# Side-chain replacements in a minibinder against a Pisolithus ricin B lectin domain-containing protein

Sequence of the target, a ricin B lectin domain-containing protein from Pisolithus: MVADIQSGIYAIINVEAINVCLEILGPQSNFAVIAQPFRSHPNQAWMVHRGVDGTYAISGLHHPLLLNAFPSEHGARVVGMPVTCWWSIENEPGFENIYRLSLAHTYLDLEIANNGGFLLGGPITVGERSGGHNQLWRLQRLSFVVS

Starting minibinder: MKIDLEELTELFNKIFYKYLYPKYKDDEELLVEVWHVLQQVVNKIYHKGDYDLSEEEIDEILDKAKEDARFDAEKYRKEMIKLAKEFMELAKKQ

Structure prediction before any mutation:
């Protein structure tokens, strides 16, 4: 079921790992996206823009680059890039507020790479839809205050 | 010459905190929409390899924004042009 998420600022929090979210790294790490404990840091905040066709462009706030996986294939690393990539956001059947985020028009789902079961500091990839909880996310609206 | 992506992202951050957030903070949906449109300008600068976009190039990006976003680009066109020019001026000062 295609989700109707409002454009806004969110944390993208994994269902499998307690309070682990997407974090974008800086230029020394080529803006790679990794799994890290949620700490309300700006590099864990995401500008989620809803397009007219119901797909989404997702950009880091702290490093304003668009969430991307290239090439579009199983195991591709997710990084921030200066080019728009569209994502589908779908409700997981039977659950309120749990979502899959897929490269648009594919079943390549945003996931914590499940290589050896390691979650912290591990890469975020796209993967063929597997039923694994490492591919399930909550979108938590953030209260962003500049001081 | 090739544009430094680190420098480009830092400049965009300055625009966000100086102009976008103070103006749009009470309407987060609009804030994100305006930010996305400006991001298309920034992406164009990167791929062109030149901080100095013509007004025609900026207008083309804004015209495409009407097709990609629920955002009313015509309503905010003057503001978006002003933000794009401010971005380009800050880039020249480093």
């Amino acid at each position: 079921m295609v989700a109707d998420i409002q454009s806004g600022i969110y944390a993208i929090i994994n269902v499998e790992a307690i309070n682990v979210c997407l974090e974008i790294l800086g230029p020394q790490s080529n803006f790679a996206v990794i799994a890290q404990p949620f700490r309300s840091h700006p590099n864990q905040a995401w500008m989620v823009h809803r397009g007219v066709d119901g797909t989404y462009a997702i950009s880091g706030l702290h490093h304003p680059l668009l969430l991307n996986a290239f090439p579009s294939e199983h195991g591709a690393r997710v990084v921030g890039m200066p080019v728009t990539c569209w994502w589908s956001i779908e409700n997981e059947p039977g659950f309120e507020n749990i979502y899959r985020l897929s490269l648009a028009h594919t079943y390549l789902d945003l996931e914590i790479a499940n290589n050896g079961g390691f979650l912290l500091g591990g890469p975020i990839t796209v993967g063929e839809r597997s039923g694994g909880h490492n591919q399930l996310w909550r979108l938590q609206r953030l209260s962003f205050v500049v001081s | 010459m090739k544009i430094d992506l680190e420098e480009l992202t830092e400049l965009f951050n300055k625009i966000f905190y100086k102009y976008l957030y103070p103006k749009y903070k009470d309407d987060e949906e609009l804030l994100v929409e305006v930010w996305h449109v400006l991001q298309q300008v920034v992406n164009k600068i990167y791929h062109k390899g030149d901080y100095d976009l013509s007004e025609e190039e900026i207008d083309e990006i804004l015209d495409k924004a009407k097709e990609d976003a629920r955002f009313d680009a015509e309503k905010y066109r003057k503001e978006m042009i002003k933000l794009a020019k401010e971005f380009m001026e800050l880039a020249k000062k480093q």

Every structure and binding outcome described here was computed, and none was measured.

## Step 1: L5I/E28S/H36E

L5I/E28S/H36E greatly lowered predicted affinity and left no reliable bound model. In the parent (the best design so far), E28 of helix 2 lay against target G8 and I9, hydrogen-bonded to the I9 backbone and formed a salt bridge with R141. Serine is short and uncharged, so it probably could not do the same. Binder L5 had met target F31, L65 and P82, and binder H36 target H49, so those replacements may also have mattered.

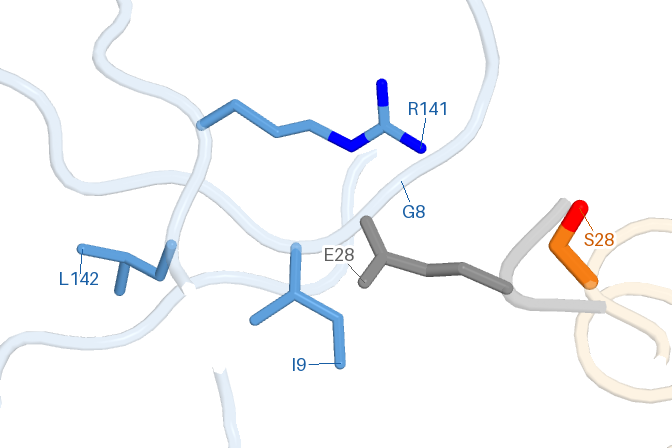
E28S overlaid on the parent's pose near target G8, I9 and R141, with the old side chain gray, the new one orange and target residues blue. Only one of the repeated predictions is pictured each time, with dashes for its possible hydrogen bonds; the text goes by what most predictions agree on, which may be fewer bonds.

## Step 2: Y21R/A69R

Y21R/A69R was predicted to bind far more weakly, with no dependable placement. Y21 in helix 1 had rested against target F144 and V146 and hydrogen-bonded to their backbone, while A69 in helix 3 only grazed target H49 and V52. Charged, bulky arginine may have suited neither spot.

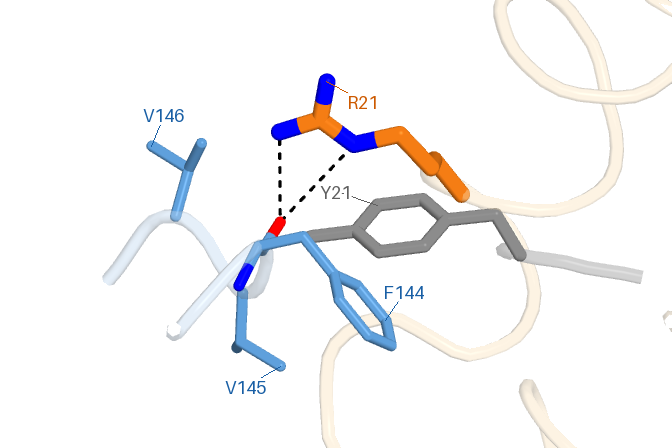
Y21R beside target F144, V145 and V146.

## Step 3: E28R/E33P

Predicted binding was sharply reduced by E28R/E33P, and the complex could not be modelled with confidence. Arginine at 28 would set like charges together at target R141. Proline would forfeit binder E33's hydrogen bonds to target S7 and H49 and could distort helix 2.

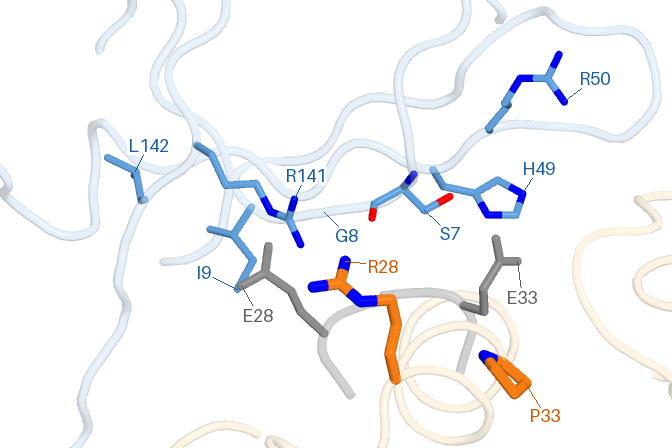
E28R/E33P superimposed on the parent's pose near target S7, I9, H49 and R141.

## Step 4: L5I/E28F

With L5I/E28F, predicted affinity was much lower and the binding mode uncertain. Phenylalanine, like serine and arginine, cannot form a salt bridge with target R141, which suggested that the binder needed its acid at 28. That position was never changed alone, however, and the β-branched isoleucine at 5 may have contributed.

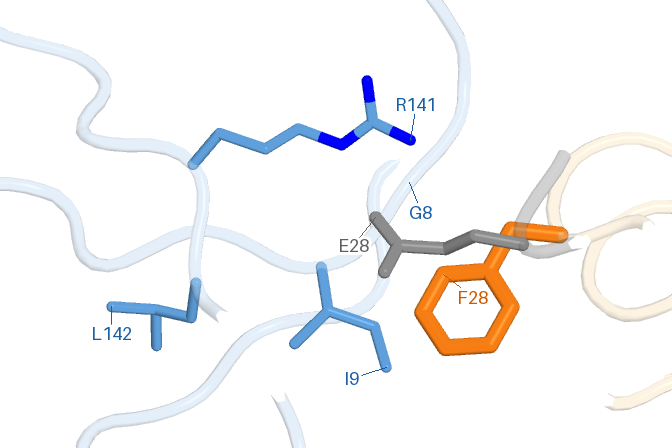
E28F next to target G8, I9 and R141.

## Step 5: E6R/T9D/Y21V

E6R/T9D/Y21V, all in helix 1, was predicted to bind more weakly. Binder R6 still met target P27, and V21 still met target F144 and V146, though without tyrosine's hydrogen bonds. Binder D9 gave up threonine's contacts with target P64 and L65, touching F31 and hydrogen-bonding to H63 instead. The new bond may not have repaid placing a charge beside nonpolar residues.

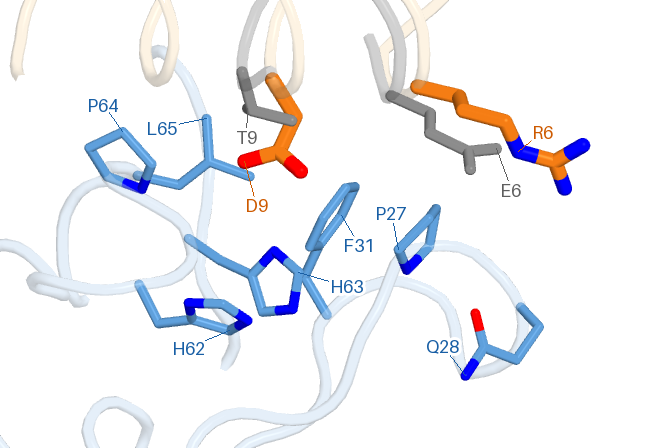
T9D and E6R with target P27, F31, H63, P64 and L65.

## Step 6: V32N/A69E

V32N/A69E caused a large drop in predicted affinity, and no trustworthy complex emerged. V32 in helix 2 had nestled among target S7, G8, M47 and H49, where a polar amide might be buried without adequate partners. The acid introduced at binder position 69, near target V52, was another possible cause.

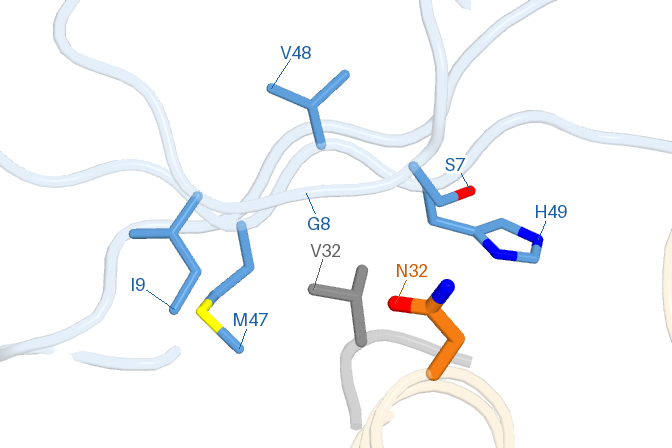
V32N placed on the parent's pose among target S7, G8, M47 and H49.

## Step 7: E33N/H36F/N43M

E33N/H36F/N43M was predicted to bind more tightly and became the parent. All three lay in helix 2. Where H36 had touched only target H49, F36 also reached A57 and W86, and M43 added target L65 to the existing P82 contact. Binder N33 kept the hydrogen bond to target H49 but lost that to S7. Broader nonpolar burial was a plausible explanation, although no replacement could be credited individually.

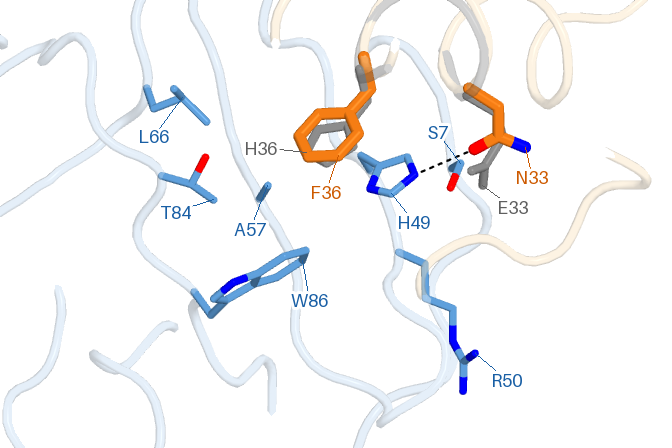
H36F and E33N near target S7, H49, A57 and W86.

## Step 8: W35F/H47P

Predicted binding was improved by W35F/H47P, which was carried forward with the previous three replacements. Binder F35 touched target M47, S59 and P64, just as tryptophan had. In the loop after helix 2, P47 gave up histidine's contact and backbone hydrogen bond with target P82. Elsewhere, binder L5 and T9 gained target F31 and N13 gained P64, while binder F16 and M43 lost contacts. The smaller ring or stiffer loop may have seated helix 1 better, but the contacts gave no clear explanation.

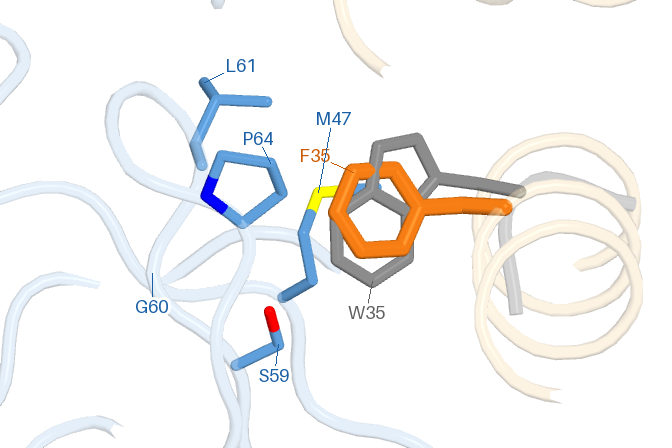
W35F against target M47, S59 and P64.

## Step 9: L31N/Y46L/R70T

L31N/Y46L/R70T had far lower predicted affinity and no well-defined position on the target. The parent's loop residue R70 had stretched across target G51, V52 and W86 and formed a salt bridge with D53, roles that short, neutral threonine was unlikely to fill. Binder Y46 had leaned on target P82. Binder L31 only brushed target M47, but may have supported the binder's own fold.

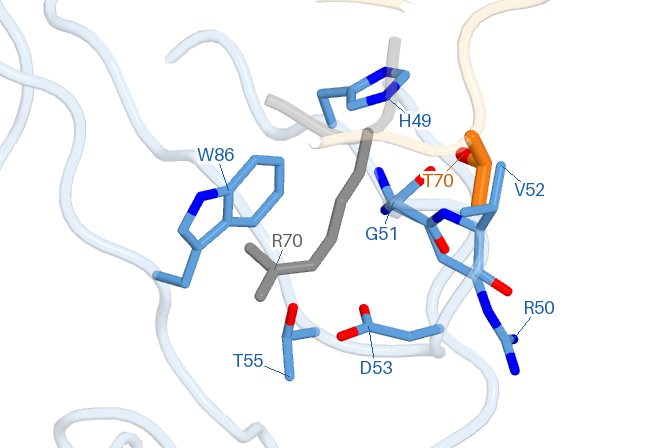
R70T overlaid on the parent's pose beside target G51, V52, D53 and W86.

## Step 10: L31Q/F36D

For L31Q/F36D, predicted binding was heavily reduced and the docking unresolved. In this parent, F36 sat against target M47, H49, A57, I58, S59 and L66. Aspartate would leave much of that space empty and bury a charge in largely nonpolar surroundings. The polar glutamine at binder position 31 may have added to the loss.

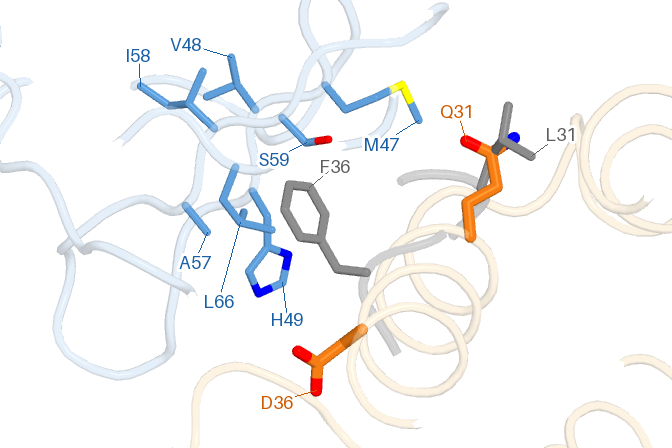
F36D/L31Q superimposed on the parent's pose near target M47, H49, A57 and L66.

## Step 11: E6D/L31N

E6D/L31N was predicted to bind much more weakly, without a credible bound structure. Shortening binder E6 could have withdrawn it from target P27. Every variant with an amide at binder position 31 had fared badly despite leucine's marginal contact, hinting at a structural role, though other replacements always accompanied it.

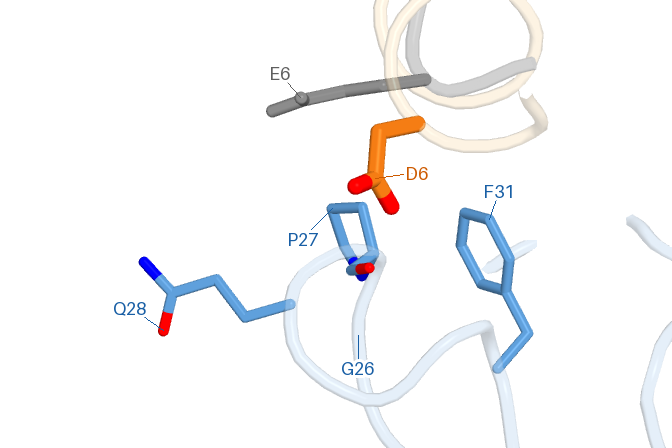
E6D laid onto the parent's pose near target P27, Q28 and F31.

## Step 12: N13D/E29D

Although chemically conservative, N13D/E29D lowered predicted affinity greatly. N13 in helix 1 had hydrogen-bonded to the backbone of target H62 and touched P64, whereas D13 only skimmed them, perhaps because a carboxylate cannot donate a hydrogen bond. E29 in helix 2 had touched target Q6 and S7 and hydrogen-bonded to Q6; the shorter D29 kept only a faint contact with S7.

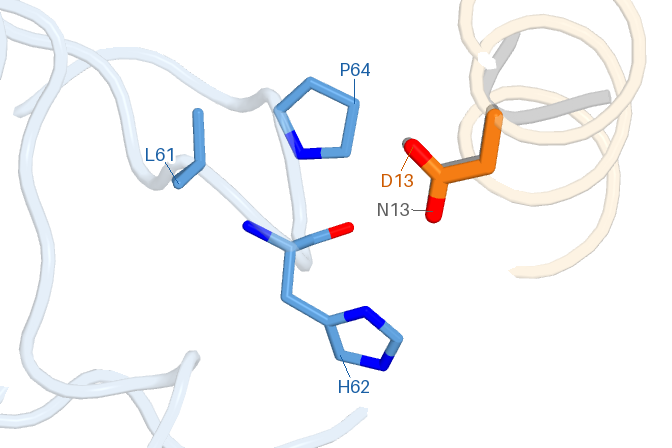
N13D beside target L61, H62 and P64.

## Step 13: F12Y/M43D

Predicted affinity was far lower with F12Y/M43D. Binder Y12 retained phenylalanine's contact with target P64. Binder D43 left methionine's site on target L66 and P82 to hydrogen-bond with T84, and binder Q39 lost its hydrogen bonds to target S59 and the P64 backbone. The new polar contacts apparently did not offset this disruption, though tyrosine's hydroxyl could not be excluded as a cause.

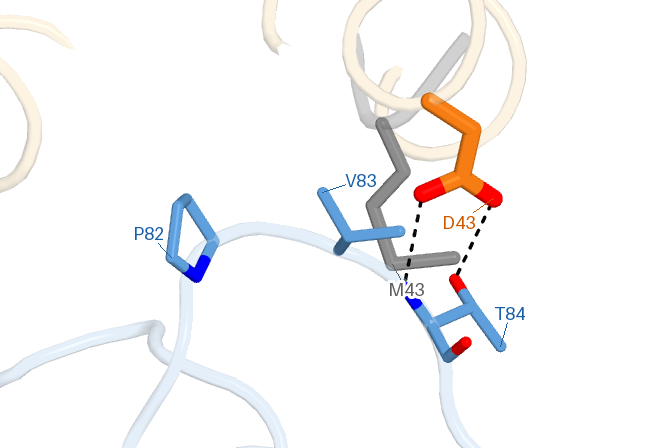
M43D near target P82, V83 and T84, with the parent overlaid on the new pose.

## Step 14: Y17A/Y21F

Y17A/Y21F left predicted binding essentially unchanged, and the parent was retained. Both helix 1 tyrosines had covered target F144 and V146. Binder A17 made no lasting contact and F21 only grazed target F144, while binder F16 regained target L61. These tyrosine contacts therefore seemed dispensable in this parent, or were compensated.

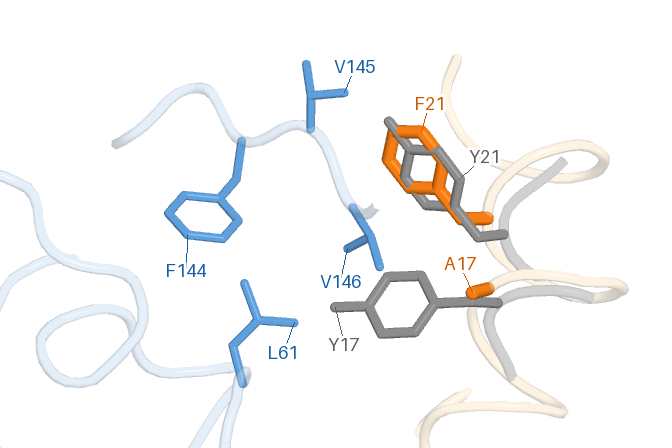
Y21F and Y17A near target L61, F144 and V146.

## Step 15: E6D/F12W/Y46F

E6D/F12W/Y46F was predicted to bind far more weakly. Binder D6 scarcely reached target P27, and F46 lacked tyrosine's steady contact with target P82. Binder W12 stayed on target P64, but binder L5 lost target L65 and P82, and T9 lost F31. The larger ring may have displaced the start of helix 1, although the three effects were not separated.

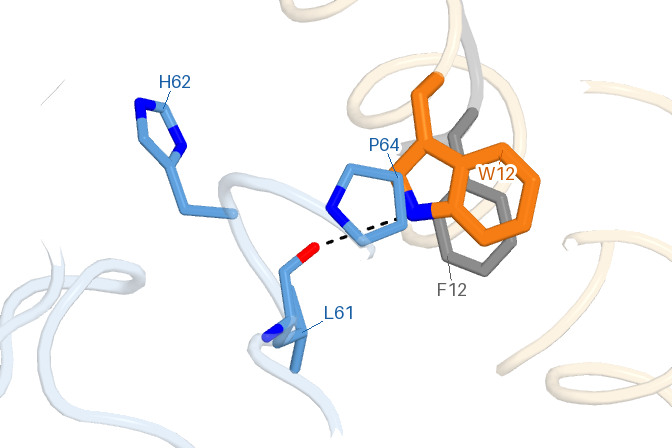
W12 in place of F12 near target L61, H62 and P64, with the parent overlaid on the new pose.

## The final design: E33N/W35F/H36F/N43M/H47P

The best design, from step 8, had a confidently modelled interface and was predicted to bind far more tightly than the start.

Final sequence: MKIDLEELTELFNKIFYKYLYPKYKDDEELLVNVFFVLQQVVMKIYPKGDYDLSEEEIDEILDKAKEDARFDAEKYRKEMIKLAKEFMELAKKQ

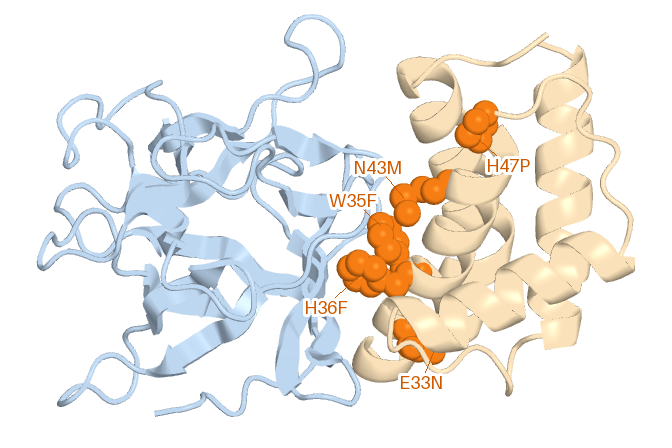
The final complex, with the target pale blue, the binder pale orange and side chains differing from the start as orange spheres.

## What the target wanted from a binder

Because replacements always came in groups, preferences at single positions remained inferences. The predictions favored a nonpolar face on helix 2: V32, F35 and F36 over the target strands bearing M47, H49, A57 and S59, and M43 against target L66 and P82. On helix 1 they favored keeping L5, T9 and F12 along the target's F31, P64 and L65.

Around this core, the predictions favored polar side chains of suitable length and charge. Binder E28 paired with target R141, and binder R70 with target D53. Binder N13, E29 and Q39 hydrogen-bonded to the target's H62 backbone, Q6, and S59 and the P64 backbone, respectively. Binder E6 and Y46 reached target P27 and P82, whereas the tyrosines at 17 and 21 appeared less important.

The predictions disfavored designs with aspartate at binder positions 6, 9, 13, 29, 36 or 43, amides at 31 or 32, larger rings at 12, charges at 69, proline at 33, or loss of the charges at 28 and 70. New hydrogen bonds did not rescue predicted affinity where they came at the expense of nonpolar contact.